Researcher: How does a nanobody grip a site where exposed hydrophobic side chains lie among carboxylates, an arginine and bare backbone? The target is a CdiI immunity protein domain-containing protein from Methylobacterium.

Target: MQQPPEFKKFSLQFYSGILDDVETEEELIDTVLSPFQDEQQRSRLRSYLNTIIQDDIDDKELQSIWWSSSADTVFRDSFGLRQLLKMARDRL

Starting nanobody: EVQLVESGGGLVQPGRSLTLSCAASGFTFIKFNMGWYRQAPGKQRELVAAIDDTIASYADSVKGRFTISRDNAKNSIYLQMNSLRPEDTALYYCAAERKNIPQMYWGQGTQVTVSS

Backbone model:
Amino acid sequence: MQQPPEFKKFSLQFYSGILDDVETEEELIDTVLSPFQDEQQRSRLRSYLNTIIQDDIDDKELQSIWWSSSADTVFRDSFGLRQLLKMARDRL
Amino acid sequence: EVQLVESGGGLVQPGRSLTLSCAASGFTFIKFNMGWYRQAPGKQRELVAAIDDTIASYADSVKGRFTISRDNAKNSIYLQMNSLRPEDTALYYCAAERKNIPQMYWGQGTQVTVSS
């Protein structure tokens, strides 16, 4: 399955140096979602995030999705990744 | 812009020592907790050692043999690995993490191979 343009745009917001530019996870989420003002883009991103965080997507597959994205940050484990993606989905 | 560059890996005999180094750039080094992770083929990555400003911690399998240290003036961390064993064979990664944010920066790794 190809990653949709909205997910590529989303993952690009996790730029090199971002962890120095934010102080909290909430601020990180606000920062990475700030370019998503168009409701159709928000809806398509929300839908995709909801799809990949379902229980039938195992931890290895989810990490592979993230590691193949445009993000410059990584996660220690799949739990943290799932939690961040759920937070982003819920804020869209 | 953010870089974590590991060095010092190699092929060594059991019982010998190696020192790994990690040079960091592109972020405010003192804001981050630093650590060493390793991954052997077919296994999950595991934490080996971590250091905040003052306190080091270690995986049980390396306690007493490995020592992590930090030099803020050089934006670097080191891993002194003594009494190396074949099970220490892995790709060793440098990592940088803020306490409040679950994401991290991750290096490309340096290979350590312990074989007779």

Modeller: Every structure and outcome here is computed rather than measured. Numbering is sequential along each chain, not by antibody convention. Each variant modifies the incumbent, the best binder so far, and its mutations carry forward only if it wins.

Researcher: In CDR3, Ile101 touches target Val22, Glu23 and Thr24; Gln103 touches target Phe14, Leu19, Thr73 and Phe75; Tyr105 hydrogen-bonds to the target's Gly17–Leu19 backbone. Is the Ile101Tyr, Gln103Phe, Tyr105Glu variant stronger?

Modeller: No, it is predicted to be far weaker, with no reliable pose. Crowding or lost hydrogen bonds could be responsible.

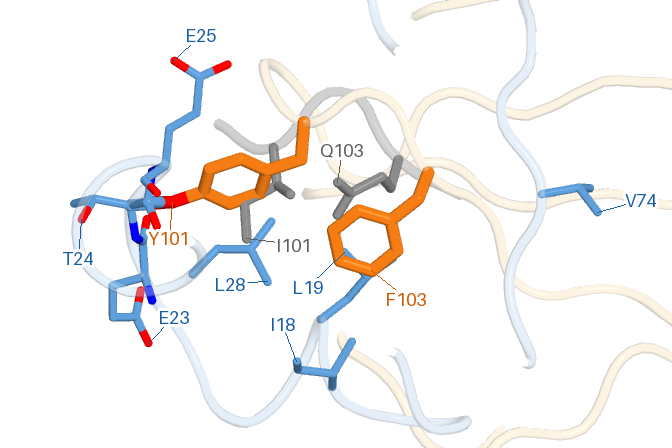
Gln103Phe and Ile101Tyr near target Leu19 and Glu23, with old side chains gray, new ones orange and target residues blue. Here and below, any dashes link polar atoms that lie close in one sampled model; the discussion ignores those that don't recur across predictions.

Researcher: Met104 pairs backbones with target Val74 and rests against Val74 and Arg76. Does Met104Trp weaken or strengthen the grip?

Modeller: It greatly weakens the predicted grip, leaving placement uncertain. The rigid indole may be too bulky for that backbone pairing.

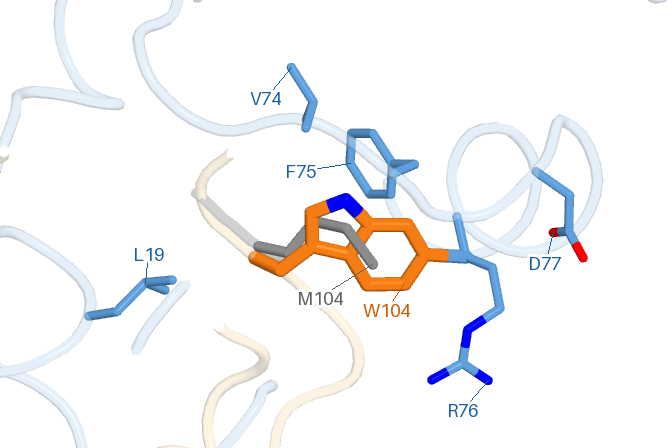
Met104Trp beside target Val74 and Arg76.

Researcher: Phe27 grazes target Asp20, and Phe32 meets target Leu19. Arg98 bonds to the target's Leu19 and Val22 backbone and salt-bridges its Glu23; Tyr105 also holds backbone. What would you expect from Phe27Ser, Phe32Tyr, Arg98Leu and Tyr105Asp?

Modeller: Expect much weaker binding. No dependable pose emerges, plausibly because leucine and aspartate cannot reproduce those bonds.

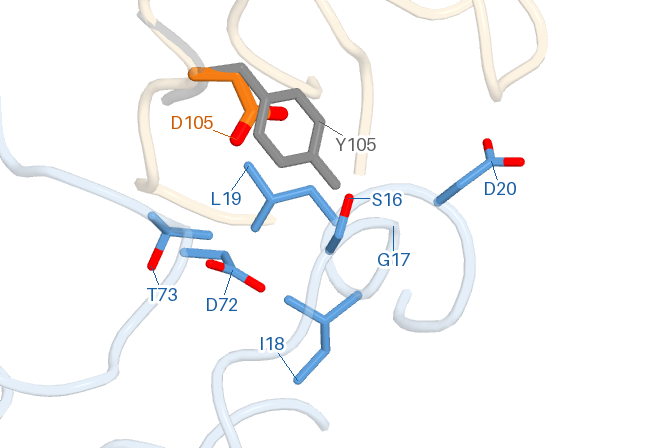
Tyr105Asp, overlaid on the incumbent's pose, near target Gly17 and Leu19.

Researcher: Should Phe32Leu alone, at that contact with target Leu19, go into affinity maturation?

Modeller: No; it seems to undermine modelled binding severely, and the pose is unresolved. Leucine remains hydrophobic, so the ring's shape or reach probably matters.

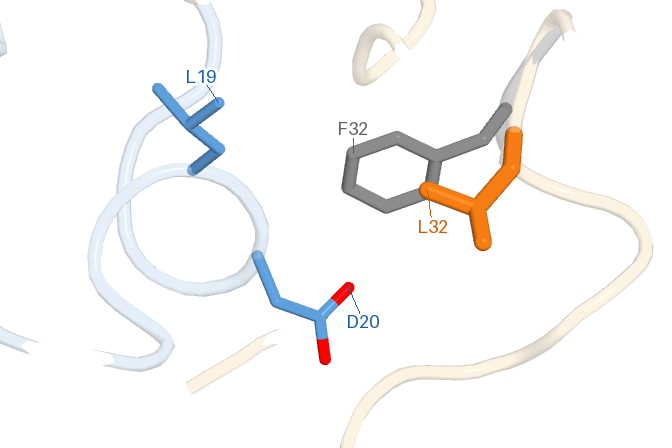
Phe32Leu, overlaid on the incumbent's pose, beside target Leu19 and Asp20.

Researcher: Phe32, Arg98 and Gln103 all touch target Leu19. Before I order Phe32Asn, Arg98Asn and Gln103Tyr together, do they hurt?

Modeller: Yes, predicted binding suffers badly. The new contacts are uncertain, but short, polar asparagines could leave that leucine poorly covered.

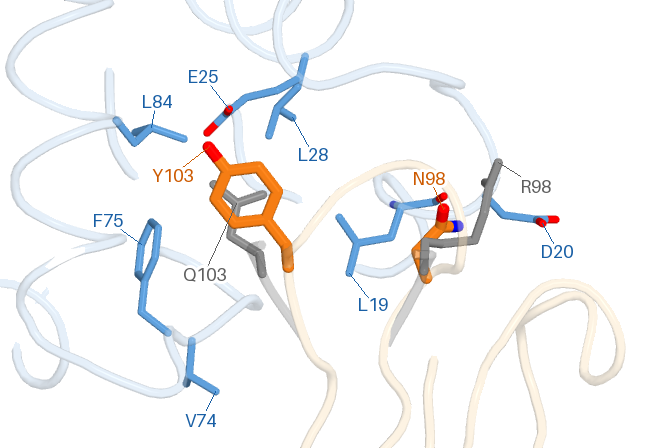
Gln103Tyr and Arg98Asn, overlaid on the incumbent's pose, near target Leu19 and Phe75.

Researcher: Does Met104His, at the contact with target Val74 and Arg76, make a better binder?

Modeller: No, a worse one in the prediction. Histidine keeps the backbone pairing, touches target Phe75 and bonds to target Arg76's backbone, while binder Phe32 reaches target Asp20. However, binder Lys31 loses its salt bridge to target Glu23, and binder Ile101 leaves target Val22. Those losses may outweigh the gains.

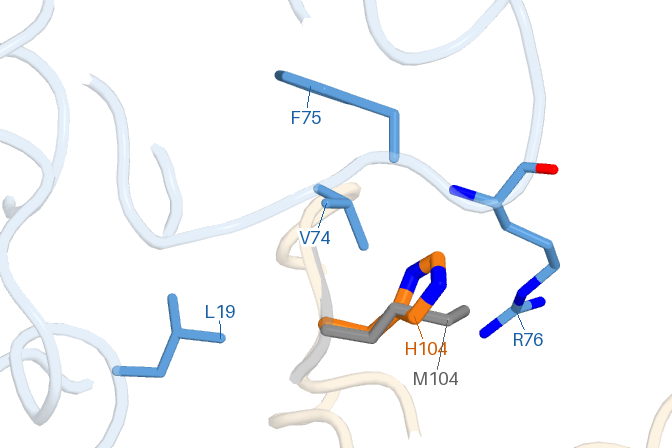
Met104His beside target Val74, Phe75 and Arg76.

Researcher: Thr28 hydrogen-bonds to target Asp20, Glu97 salt-bridges target Arg76, and Gln103 and Met104 line the target's Thr73–Arg76 stretch. Is the Thr28Asp, Glu97Asp, Gln103Leu, Met104Glu variant stronger?

Modeller: No, it is computed to be weaker, without a trustworthy pose. Binder Asp28 might repel target Asp20, and the shorter Asp97 might miss its partner.

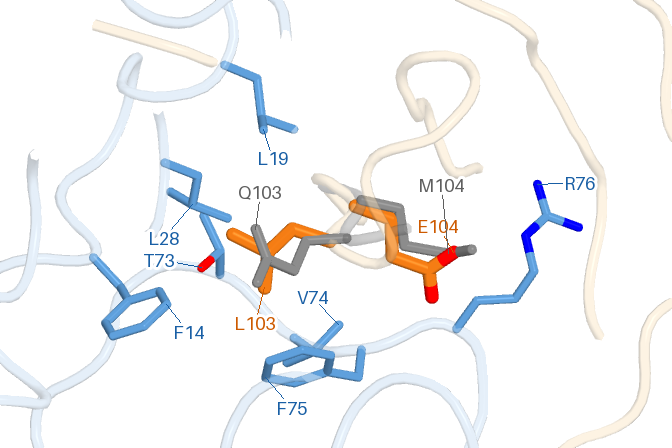
Gln103Leu and Met104Glu near target Phe75 and Arg76.

Researcher: Glu97 and Arg98 make salt bridges, and Pro102 leans on target Glu25. Do Glu97Gln, Arg98Tyr and Pro102His weaken or strengthen the grip?

Modeller: They sharply weaken the modelled grip, and no clear arrangement emerges. Removing charges that complement target Arg76 and Glu23 is a plausible cause.

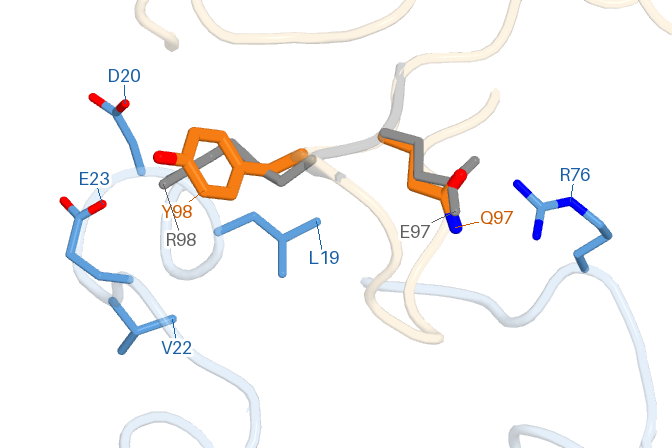
Arg98Tyr and Glu97Gln, overlaid on the incumbent's pose, near target Glu23 and Arg76.

Researcher: Lys31 salt-bridges target Asp20 and Glu23. What would you expect from Lys31His with Pro102Tyr, Gln103Met and Tyr105Ala, at the contacts with target Glu25, Phe75 and Leu19?

Modeller: Expect far weaker binding. With the pose in doubt, I suspect the lost lysine charge and the truncation at 105, though neither is isolated.

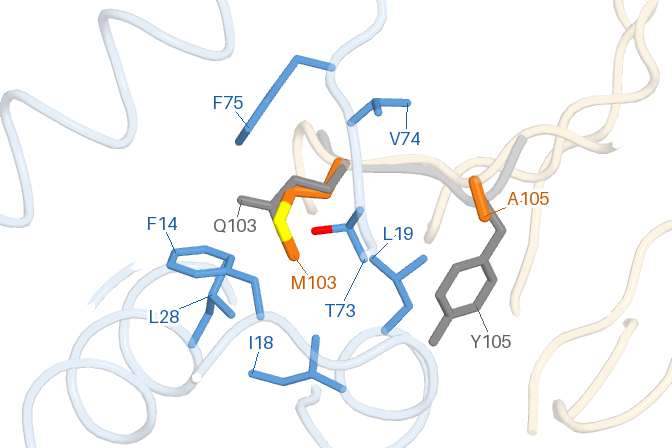
Gln103Met and Tyr105Ala near target Leu19 and Thr73.

Researcher: Tyr105 lies against target Gly17, Leu19 and Thr73 while bonding to backbone. Should Tyr105Phe go into affinity maturation?

Modeller: No; predicted binding drops steeply, with no convincing pose. Only the hydroxyl is removed, which suggests that its hydrogen bonds anchor the interface.

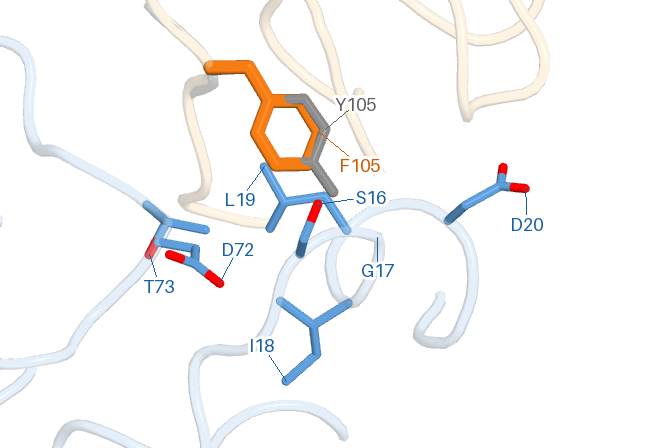
Tyr105Phe, overlaid on the incumbent's pose, beside target Gly17, Ile18 and Leu19.

Researcher: Before I order Pro102Ser, replacing the ring against target Glu25, does it hurt?

Modeller: No, it helps predicted binding and becomes the incumbent. Serine hydrogen-bonds to target Glu25, and binder Met104 reaches target Phe75, although binder Tyr37 loses its bond to target Arg76. The carboxylate probably prefers a hydrogen-bond donor, which proline lacks.

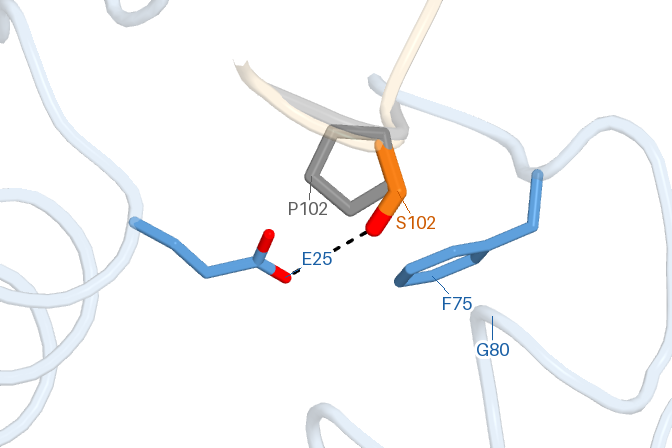
Pro102Ser beside target Glu25 and Phe75.

Researcher: Gln103 now also touches target Leu28 and bonds to target Thr73. Phe27 still grazes target Asp20, while Met104 and Tyr105 hold target backbone. Do Phe27Asn, Gln103Tyr, Met104Asp and Tyr105Gln make a better binder?

Modeller: No, a far worse one by prediction, with no settled placement. Losing Tyr105 may suffice, given the phenylalanine result.

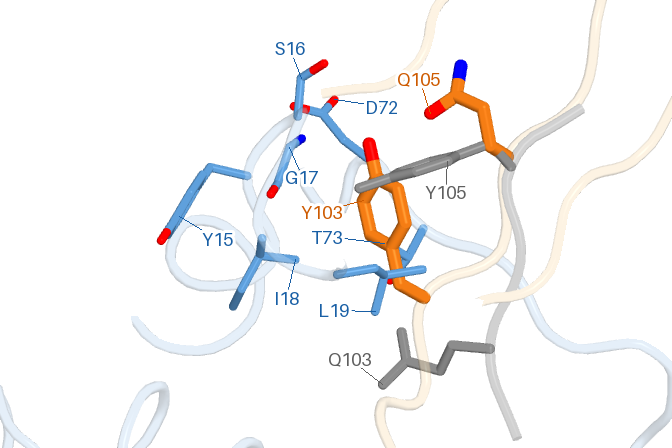
Gln103Tyr and Tyr105Gln, overlaid on the incumbent's pose, near target Leu19 and Thr73.

Researcher: Ser57 has no steady contact, while Gln103 and Met104 both touch target Phe75. Is the Ser57Asn, Gln103Met, Met104Leu variant stronger?

Modeller: No, it is predicted to be weaker. Met103 reaches target Leu84 but loses the bond to target Thr73. Leu104 keeps the backbone pairing but stops packing against target Val74 and Phe75. Either loss could matter.

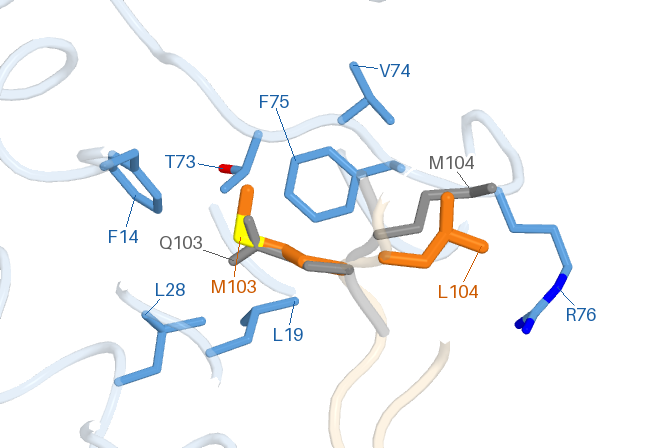
Gln103Met and Met104Leu near target Thr73, Val74 and Phe75.

Researcher: Phe27 and Asn100 skim target Asp20 and Glu25 respectively, Thr54 has no lasting contact, and Gln103 reaches toward target Phe14 and Leu28. Do Phe27Leu, Thr54Val, Asn100Gly and Gln103Ala weaken or strengthen the grip?

Modeller: They strengthen the predicted grip, and all carry forward. Ala103 touches only target Leu19 and Phe75, so contacts don't explain the gain. Removing an amide from hydrophobic surroundings might help, or glycine might relax the loop.

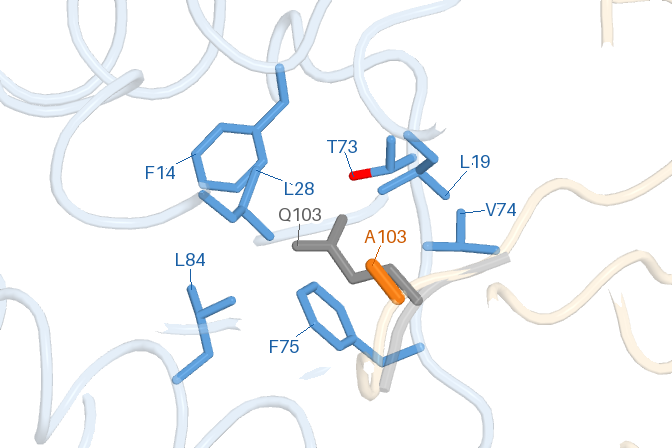
Gln103Ala near target Phe14, Leu19 and Phe75.

Researcher: Lys31 holds target Asp20 and Glu23, Glu97 pairs with target Arg76, Ile101 touches target Thr24, and Met104 lines target Val74–Arg76. What would you expect from Lys31Tyr, Glu97Trp, Ile101Gln and Met104Trp?

Modeller: Expect much weaker binding, with no reliable pose. The salt-bridging charges disappear, and Met104Trp is unfavorable even alone, so several causes are plausible.

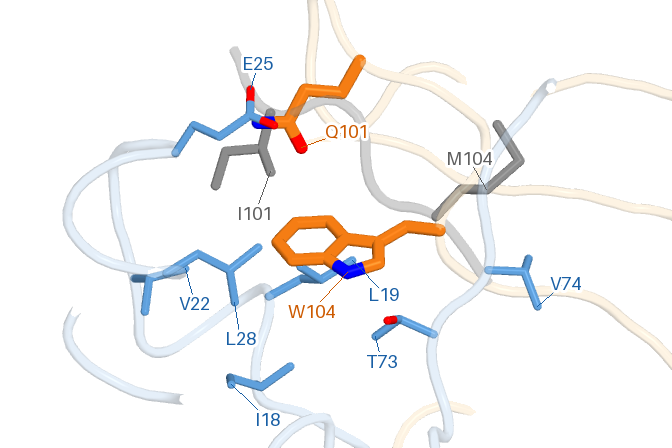
Met104Trp and Ile101Gln, overlaid on the incumbent's pose, near target Val22 and Val74.

Researcher: Ile30 and Ile55 lack steady contacts, while Ala103 meets target Leu19 and Phe75. Should Ile30Thr, Ile55Thr and Ala103Thr go into affinity maturation?

Modeller: Yes; together they seem to boost modelled binding, giving a new incumbent. Thr103 hydrogen-bonds to the target's Thr73 and to its Val74 backbone, and nestles against Thr73 and Phe75. Binder Ser102 adds a backbone bond to target Glu25 and touches target Phe75, and binder Tyr37 regains target Arg76, although binder Arg98 and Met104 shed some packing. Threonine's compact shape and hydroxyl probably suit this spot, but its contribution isn't isolated.

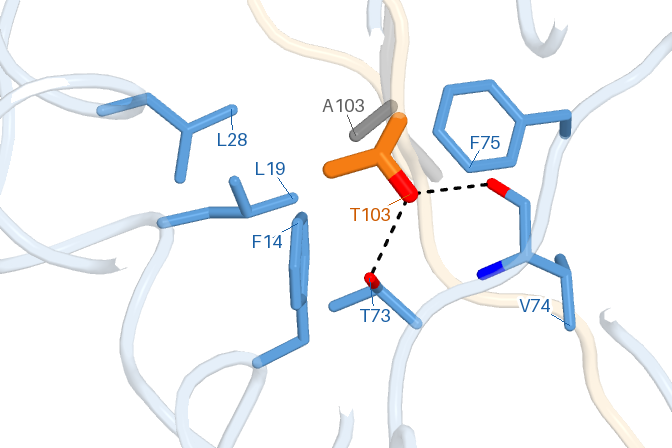
Ala103Thr beside target Thr73, Val74 and Phe75.

Researcher: Ile101 still rests on target Thr24. Before I order Ile101Asn, does it hurt?

Modeller: Yes, predicted binding suffers greatly, and the pose becomes uncertain. That modest contact hardly explains so large a drop; isoleucine may also support the loop's shape.

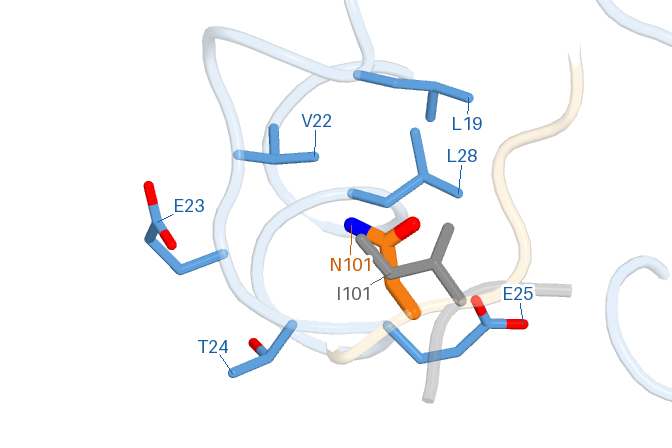
Ile101Asn, overlaid on the incumbent's pose, near target Glu23 and Thr24.

Researcher: Which design is best overall?

Modeller: The one carrying Phe27Leu, Ile30Thr, Thr54Val, Ile55Thr, Asn100Gly, Pro102Ser and Gln103Thr, which is predicted to bind far better than the start.

Final sequence: EVQLVESGGGLVQPGRSLTLSCAASGLTFTKFNMGWYRQAPGKQRELVAAIDDVTASYADSVKGRFTISRDNAKNSIYLQMNSLRPEDTALYYCAAERKGISTMYWGQGTQVTVSS

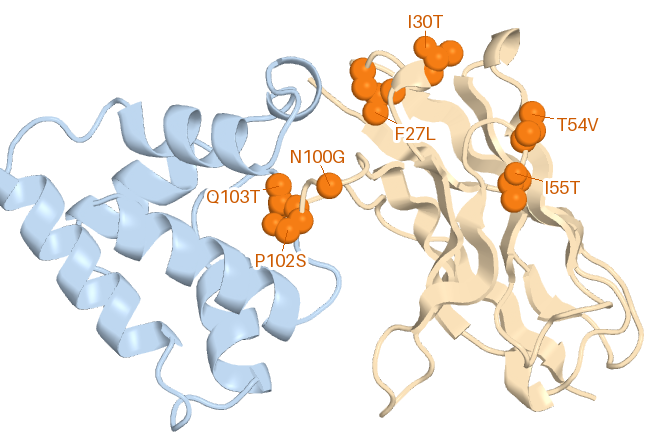
The final complex, target pale blue and binder pale orange, with side chains that differ from the start as orange spheres.

Researcher: What does this target want from a binder?

Modeller: The predictions favor binder Phe32 against target Leu19, Tyr105's hydroxyl on the neighboring target backbone, hydrophobic Ile101 by target Thr24, and flexible Met104 along target Val74. They also favor a small donor, Ser102, facing target Glu25. Single mutations support each of these.

Less directly, combined mutations favor compact threonine at binder position 103, positive Lys31 and Arg98 facing target Glu23, and negative Glu97 facing target Arg76. The predictions argue against tryptophan or histidine at 104, leucine at 32, asparagine at 101 and removing the hydroxyl at 105. Aromatic residues at 103 also look risky, though they appear only alongside other mutations.